Scientist: The target is the LytTR family DNA-binding domain-containing protein from Nannocystis pusilla: MTTWLERVAVTLGKRTIFVATASIDWLAASANYVELHVGAEVHLLRTTLSALEAQLDPRVFVRIHRSYAVRLDAVKELRSVGAGEYRAILAVGVELPVSQRYRDRLP

The starting antibody Fv, numbered sequentially along each chain, is: VH: EVQLLESGGGLVQPGGSLRLSCAASGIDFEEDLLAYWVRQAPGKGLEWIGSIIPVDDPDTYYADSAKGRFTISRDNSKNTLYLQMNSLRAEDTAVYYCARYLKLTGNNGYLWGQGTLVTVSS VL: DIQMTQSPSSLSASVGDRVTITCQASESINTYTLAWYQQKPGKAPKLLIYRATTLQSGVPSRFSGSGSGTDFTLTISSLQPEDFATYYCQQGPFIGGPRLTFGGGTKVEIK

In silico complex, binder last:
Amino acid sequence: MTTWLERVAVTLGKRTIFVATASIDWLAASANYVELHVGAEVHLLRTTLSALEAQLDPRVFVRIHRSYAVRLDAVKELRSVGAGEYRAILAVGVELPVSQRYRDRLP
Amino acid sequence: EVQLLESGGGLVQPGGSLRLSCAASGIDFEEDLLAYWVRQAPGKGLEWIGSIIPVDDPDTYYADSAKGRFTISRDNSKNTLYLQMNSLRAEDTAVYYCARYLKLTGNNGYLWGQGTLVTVSS
Amino acid sequence: DIQMTQSPSSLSASVGDRVTITCQASESINTYTLAWYQQKPGKAPKLLIYRATTLQSGVPSRFSGSGSGTDFTLTISSLQPEDFATYYCQQGPFIGGPRLTFGGGTKVEIK
Repeated sequence: MTTWLERVAVTLGKRTIFVATASIDWLAASANYVELHVGAEVHLLRTTLSALEAQLDPRVFVRIHRSYAVRLDAVKELRSVGAGEYRAILAVGVELPVSQRYRDRLP
Repeated sequence: EVQLLESGGGLVQPGGSLRLSCAASGIDFEEDLLAYWVRQAPGKGLEWIGSIIPVDDPDTYYADSAKGRFTISRDNSKNTLYLQMNSLRAEDTAVYYCARYLKLTGNNGYLWGQGTLVTVSS
Repeated sequence: DIQMTQSPSSLSASVGDRVTITCQASESINTYTLAWYQQKPGKAPKLLIYRATTLQSGVPSRFSGSGSGTDFTLTISSLQPEDFATYYCQQGPFIGGPRLTFGGGTKVEIK
């Protein structure tokens, strides 16, 4: 039985908040952190995108770029921009690059 | 009501030092994703100087123009961000703005102070 | 670092004109990292648009933002006398890094 991470603990000074992985729309690598994008909010987790990706269900979260991963059901549209490059348009309105190398990981 | 107020600017000779302060009210550092400094030389555009991440062992990041001479720090008990500037040069003459980028809490996710003028001149 | 190329560097327009200012990023960026500012002489920059298209509270609806990838546009649908200012695009901070890059600015003069 494979157990995937269900909640991410994010420490903010004196408090720790718990972010449900199901609530995360997309992830971005940002220096020594991964940005957790949850609707209009952003949380920082000190880790690498690769390390976090390894703890997430690959049927739910997909790496689309060296710097980005998305929850599949948060993507509303894939748009071709030529040369095998795409953009992922998410329900929350953000547009993210999908590099050619990662395109086959999306439906 | 959230306000950022820079202070500590003034006239300094080349090779000198200044410390700029940015006091915040209406927010705590726990609400920041990033705090940073931007400068604007007279008649010129905006230039990012450096950033600090609001954690206990903060990462700092600097533009090439600032590395080795400028240091960003903070004092959570005073809700104040600092920019220590050493080995100042004429090209460091600018208005210096502090800014904060918050976890989104409505329209106030991007906060700027009013700026403080630093003049580096003999 | 991502370079932001802003054009034009200056323009003159009449009250009521539609004004378009563009920024081009040196590589594709996500829309959440893109902001537009207005700056009047002697004042701090004022945020107009964030996340490429979202109007900041208190900013008149004649201002709008659009674009994605490398190409972003600020539009003033009907220029007013108080819109005389310099406008800047900004990439960052966050959403891909703690660094910021600004466009070179566009000075808008009313004739």

Colleague: All structures and outcomes here are computed predictions, not laboratory measurements.

Scientist: The first candidate is VL N30→R, in CDR-L1. The asparagine lies against target W26, V94 and L96 and hydrogen-bonds to Y68. What happens?

Colleague: It is predicted to bind worse. Arginine keeps the bond to Y68 but leaves the other three, and the pose shifts. The long side chain probably fits this site poorly.

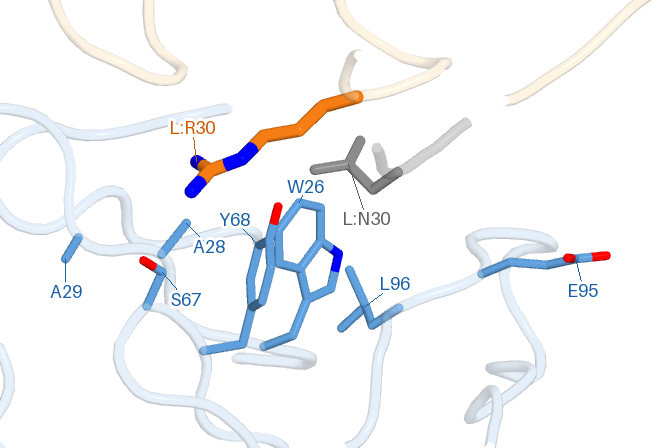
VL N30→R near target W26, Y68 and L96, with the old side chain gray, the new one orange and target residues blue. Throughout, dashed lines are the polar contacts of just the one model drawn; a bond that most other predictions lack is treated as absent in the text.

Scientist: What about VL G96→Q, in CDR-L3, where glycine just grazes target A29?

Colleague: That ranks lower. Glutamine finds no lasting contact, and VL S28 and T31 lose hydrogen bonds to the target. The loop may depend on glycine's small size or flexibility.

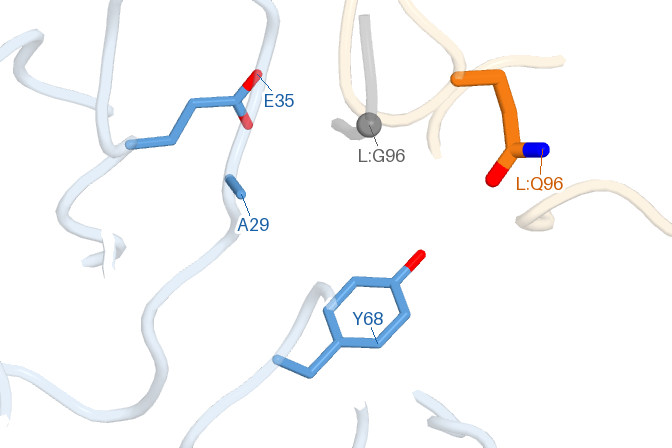
VL G96→Q with target A29, E35 and Y68.

Scientist: Suppose VL N30→F puts a ring among target W26, Y68, V94 and L96?

Colleague: It is expected to hurt badly. Phenylalanine touches Y68 and L96 but cannot supply the hydrogen bond, and neighboring VL T31 loses hold of target E95. Hydrophobic bulk appears to be a poor substitute.

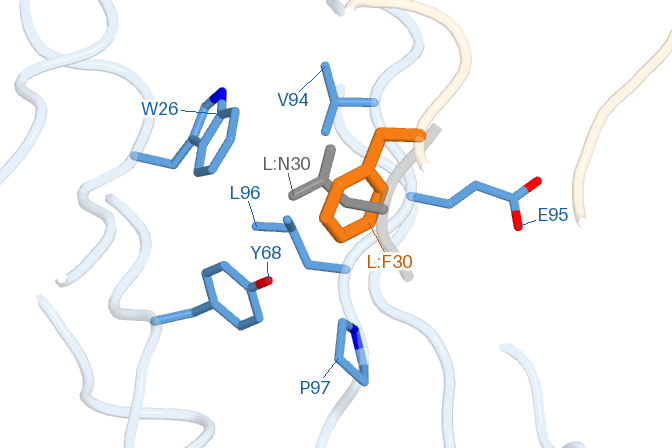
VL N30→F among target W26, Y68, V94 and L96.

Scientist: And VL N30→Y, offering those same residues a ring with a hydroxyl?

Colleague: It ranks far lower. Tyrosine retains contact with target W26, V94 and L96, but makes no bond to Y68. VL T31 again loses target E95, and VL Y32 comes off W26, so the ring may displace its neighbors.

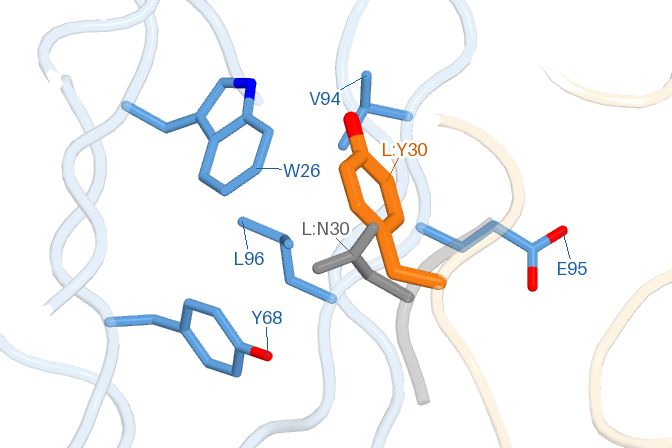
VL N30→Y beside target W26, Y68, V94 and L96.

Scientist: In CDR-L3, VL P98 rests against target A31. How does P98→Y fare?

Colleague: It is inferior by the score. Tyrosine reaches more of the target, touching S30, A31, Y33 and L44, but VL N30 loses its bond to target Y68 and its contact with L96. The local gain seems to come at CDR-L1's expense.

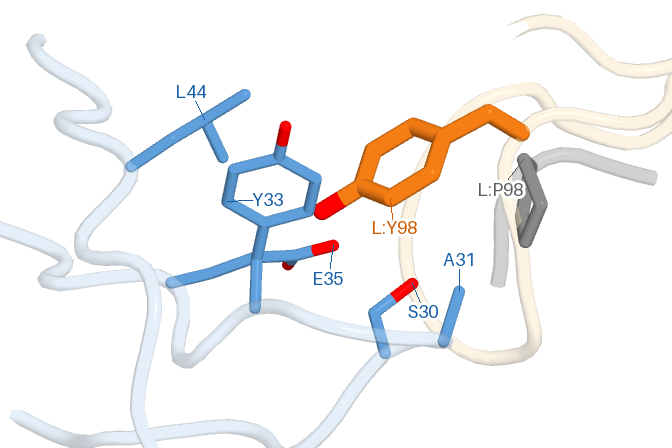
VL P98→Y with target S30, A31, Y33 and L44.

Scientist: VL N30→D keeps the shape that sits against target W26, V94 and L96 and bonds to Y68. What does the charge do?

Colleague: The swap is predicted to be strongly deleterious. Aspartate only brushes target Y68, while VL T31 and Y32 lose their bonds to the target backbone. Plausibly a negative charge is unwelcome beside this hydrophobic patch and target E95. Aspartate also lacks the amide's hydrogen-bond donor.

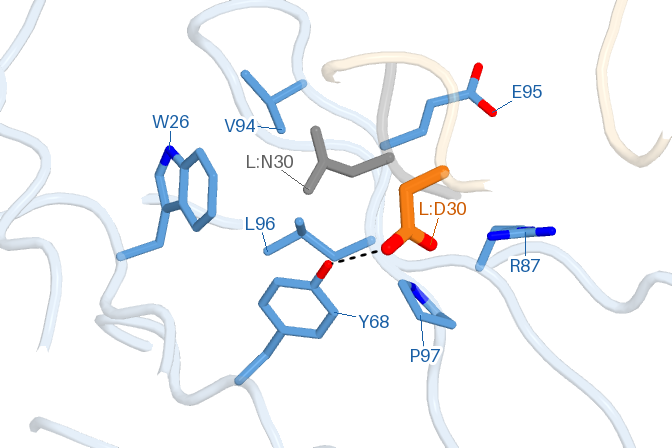
VL N30→D near target W26, Y68, E95 and L96.

Scientist: VL Y32 leans on target W26 and V94 and hydrogen-bonds to the backbone of V92. What comes of Y32→Q?

Colleague: It is predicted to bind worse. Glutamine keeps only a faint touch on target V94, and VL N30 and T31 shed contacts too. The aromatic ring likely helps seat the whole loop.

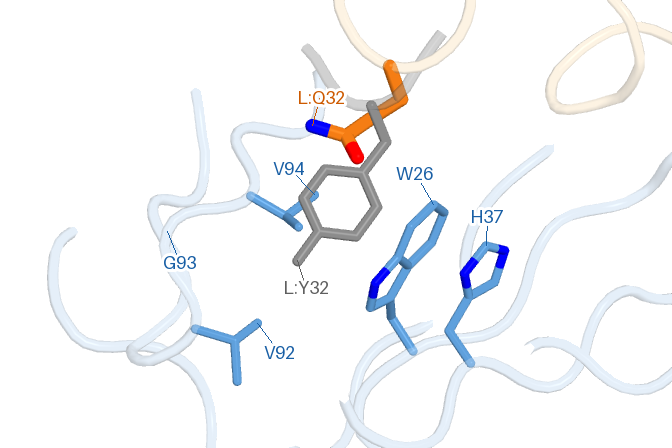
VL Y32→Q with target W26, V92 and V94.

Scientist: Next is VL I95→V, in CDR-L3. Isoleucine contacts target W26, and its backbone hydrogen-bonds to E35.

Colleague: This is superior by the score and becomes the parent sequence. Valine touches both W26 and Y68 on the target, and the backbone bond to E35 now comes from VL G96. VH I53 and D59 gain contacts with target L44 and Y33, respectively. Trimming one carbon may let the Fv settle more snugly.

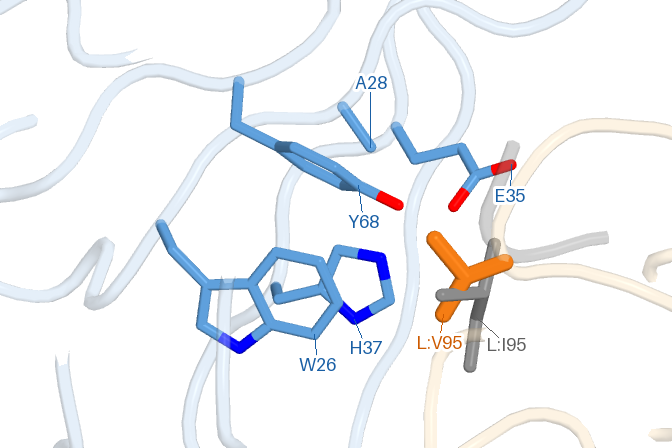
VL I95→V beside target W26, E35 and Y68.

Scientist: With VL G96 now bonding to target E35 through its backbone, what does G96→S do?

Colleague: It is expected to hurt. Serine has no stable contact, the E35 bond passes to VL V95, and VH D59 lies less closely against target Y33. As with glutamine, adding a side chain seems to disturb the loop.

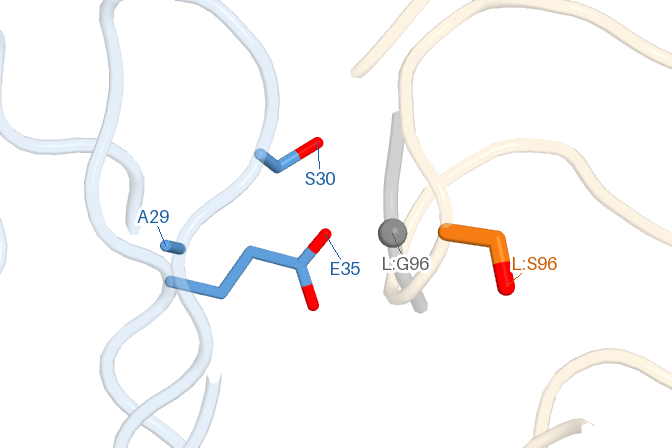
VL G96→S near target A29, S30 and E35.

Scientist: In CDR-H3, VH T105 touches target A40 and E41. How about T105→R?

Colleague: It is predicted to be neutral, so the parent sequence stands. Arginine contacts target V42 and makes a backbone-to-backbone bond with A40, but forms no salt bridge with E41. It looks like an even trade.

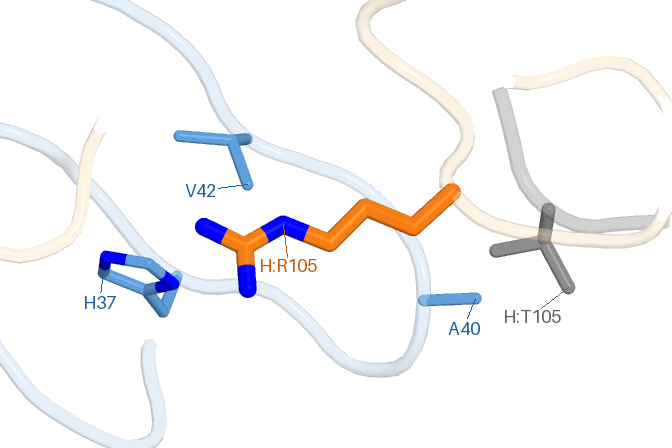
VH T105→R with target H37, A40 and V42, the old binder overlaid on the new pose.

Scientist: In the same loop, VH K103 only skims target L12, E41 and V42. What is the outcome of K103→Q?

Colleague: It is predicted to bind better and joins VL V95 in the parent sequence. Glutamine sits against target V42 and hydrogen-bonds to its backbone, while VH E30 gains a backbone bond with target G13. The neutral amide probably suits this strand better. The swap also removes a positive charge that lay near target R15 in the starting design.

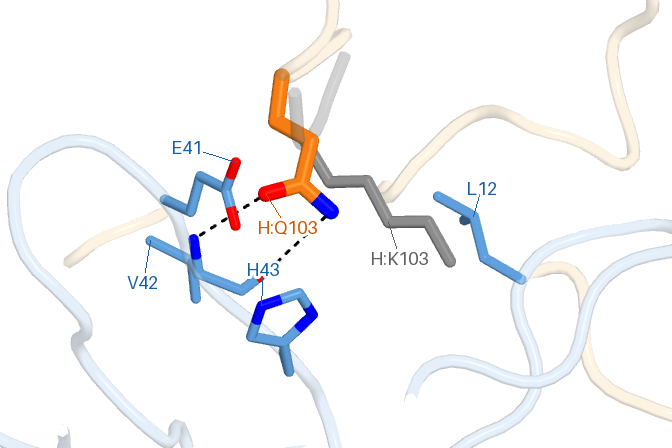
VH K103→Q among target L12, E41, V42 and H43.

Scientist: VH D59, in CDR-H2, hydrogen-bonds to target N32 and Y33, lies against Y33 and forms a salt bridge with R46. What about D59→G?

Colleague: It is far inferior by the score. Glycine holds none of those contacts, and VH E30 and E31 lose their links to target G13 and R15. The carboxylate likely anchors this side of the interface.

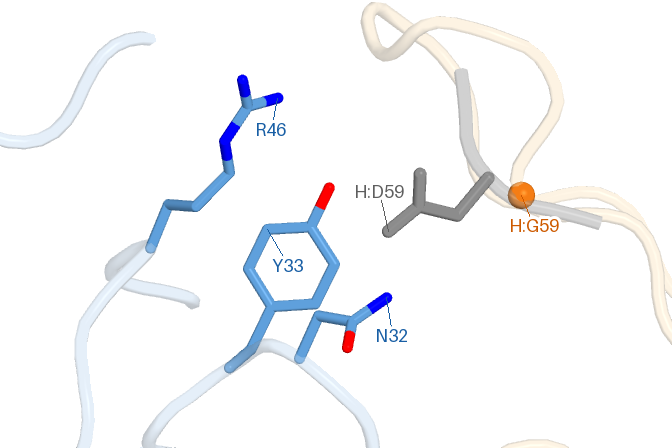
VH D59→G with target N32, Y33 and R46.

Scientist: In this parent sequence, VL N30 touches target W26, Y68, V94 and L96 and still bonds to Y68. How does N30→K compare?

Colleague: It is predicted to bind much worse. Lysine makes only glancing contact with target Y68, E95, L96 and P97, and VL E27 loses its salt bridge with target R66. Of the residues tried here, only asparagine combines the Y68 bond with a fit against the hydrophobic patch, which may explain the preference.

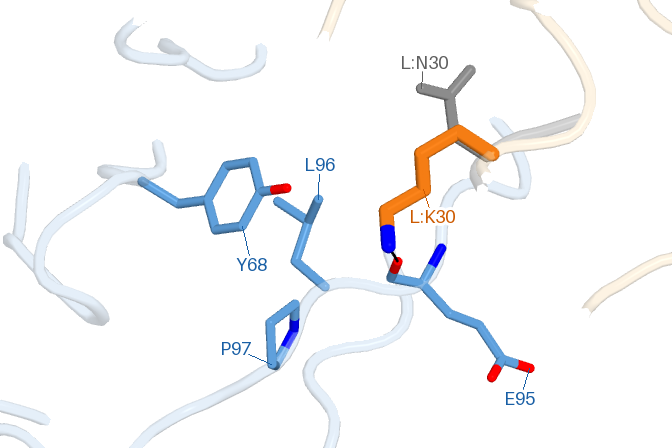
VL N30→K near target Y68, E95, L96 and P97, the old binder overlaid on the new pose.

Scientist: VH D56, in CDR-H2, has no consistent contact with the target. What does D56→P change?

Colleague: It ranks about the same and is not kept. Proline lightly touches target T11 and G13, while VH E30 loses its bond with G13. The position seems peripheral.

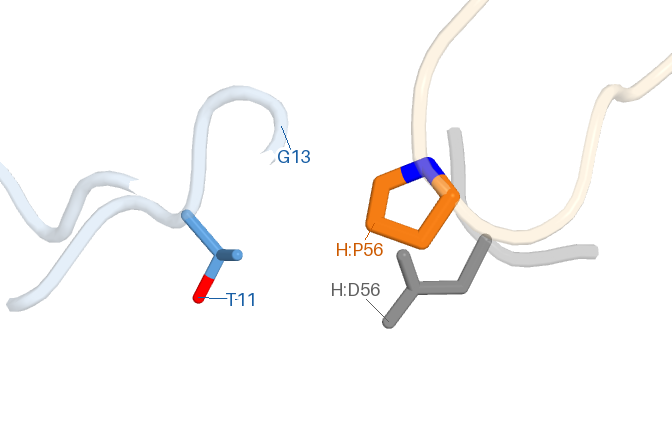
VH D56→P beside target T11 and G13.

Scientist: VL T31 rests on target E95 and hydrogen-bonds to its backbone through both side chain and main chain. What about T31→H?

Colleague: That is predicted to be deleterious. Histidine touches target V94 and E95 but makes neither bond. CDR-L3 gains backbone bonds, yet VL E27, S28 and N30 all lose contacts. Threonine's short reach and hydroxyl probably keep CDR-L1 aligned with the target strand.

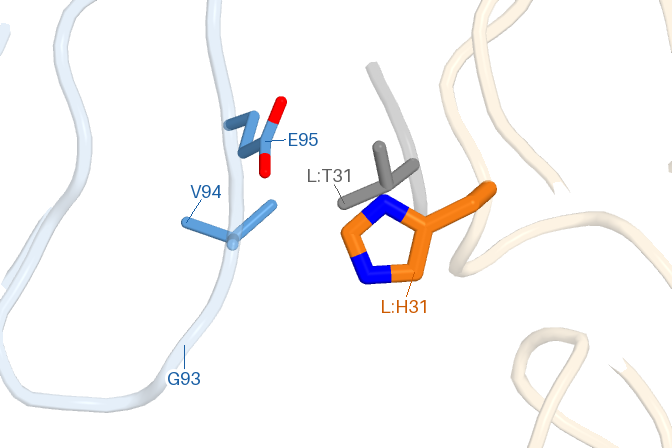
VL T31→H with target G93, V94 and E95.

Scientist: Which design comes out best overall?

Colleague: The one carrying VL I95→V and VH K103→Q, which ranks higher than the start and has a confidently predicted interface: VH: EVQLLESGGGLVQPGGSLRLSCAASGIDFEEDLLAYWVRQAPGKGLEWIGSIIPVDDPDTYYADSAKGRFTISRDNSKNTLYLQMNSLRAEDTAVYYCARYLQLTGNNGYLWGQGTLVTVSS VL: DIQMTQSPSSLSASVGDRVTITCQASESINTYTLAWYQQKPGKAPKLLIYRATTLQSGVPSRFSGSGSGTDFTLTISSLQPEDFATYYCQQGPFVGGPRLTFGGGTKVEIK

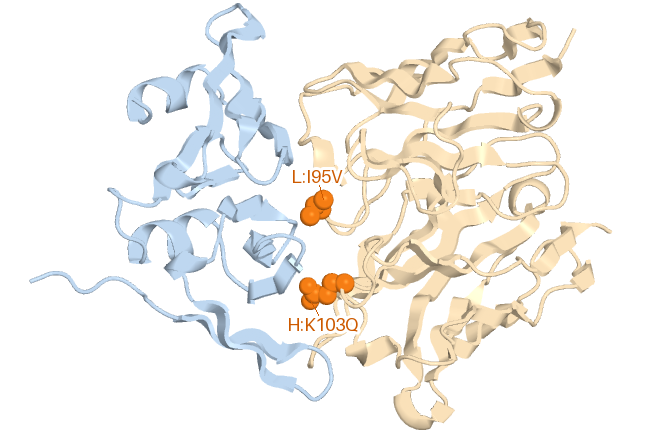
The whole final complex, with the target pale blue, the binder pale orange and the side chains that differ from the start as orange spheres.

Scientist: So what does this target want from a binder?

Colleague: The predictions favor a closely fitted CDR-L1: a small neutral amide at VL 30 for target Y68 and its hydrophobic neighbors, threonine at VL 31 for the E95 backbone, and an aromatic ring at VL 32 against W26 and V94. In CDR-L3 they favor valine at VL 95, glycine at 96 and proline at 98. They also favor aspartate at VH 59 for target N32, Y33 and R46, and a neutral hydrogen-bonding side chain at VH 103 for V42. VH 56 and 105 each tolerate the one swap tried.

They argue against rings or charges at VL 30, side chains at VL 96, stripping VH 59, and extra contacts that loosen CDR-L1.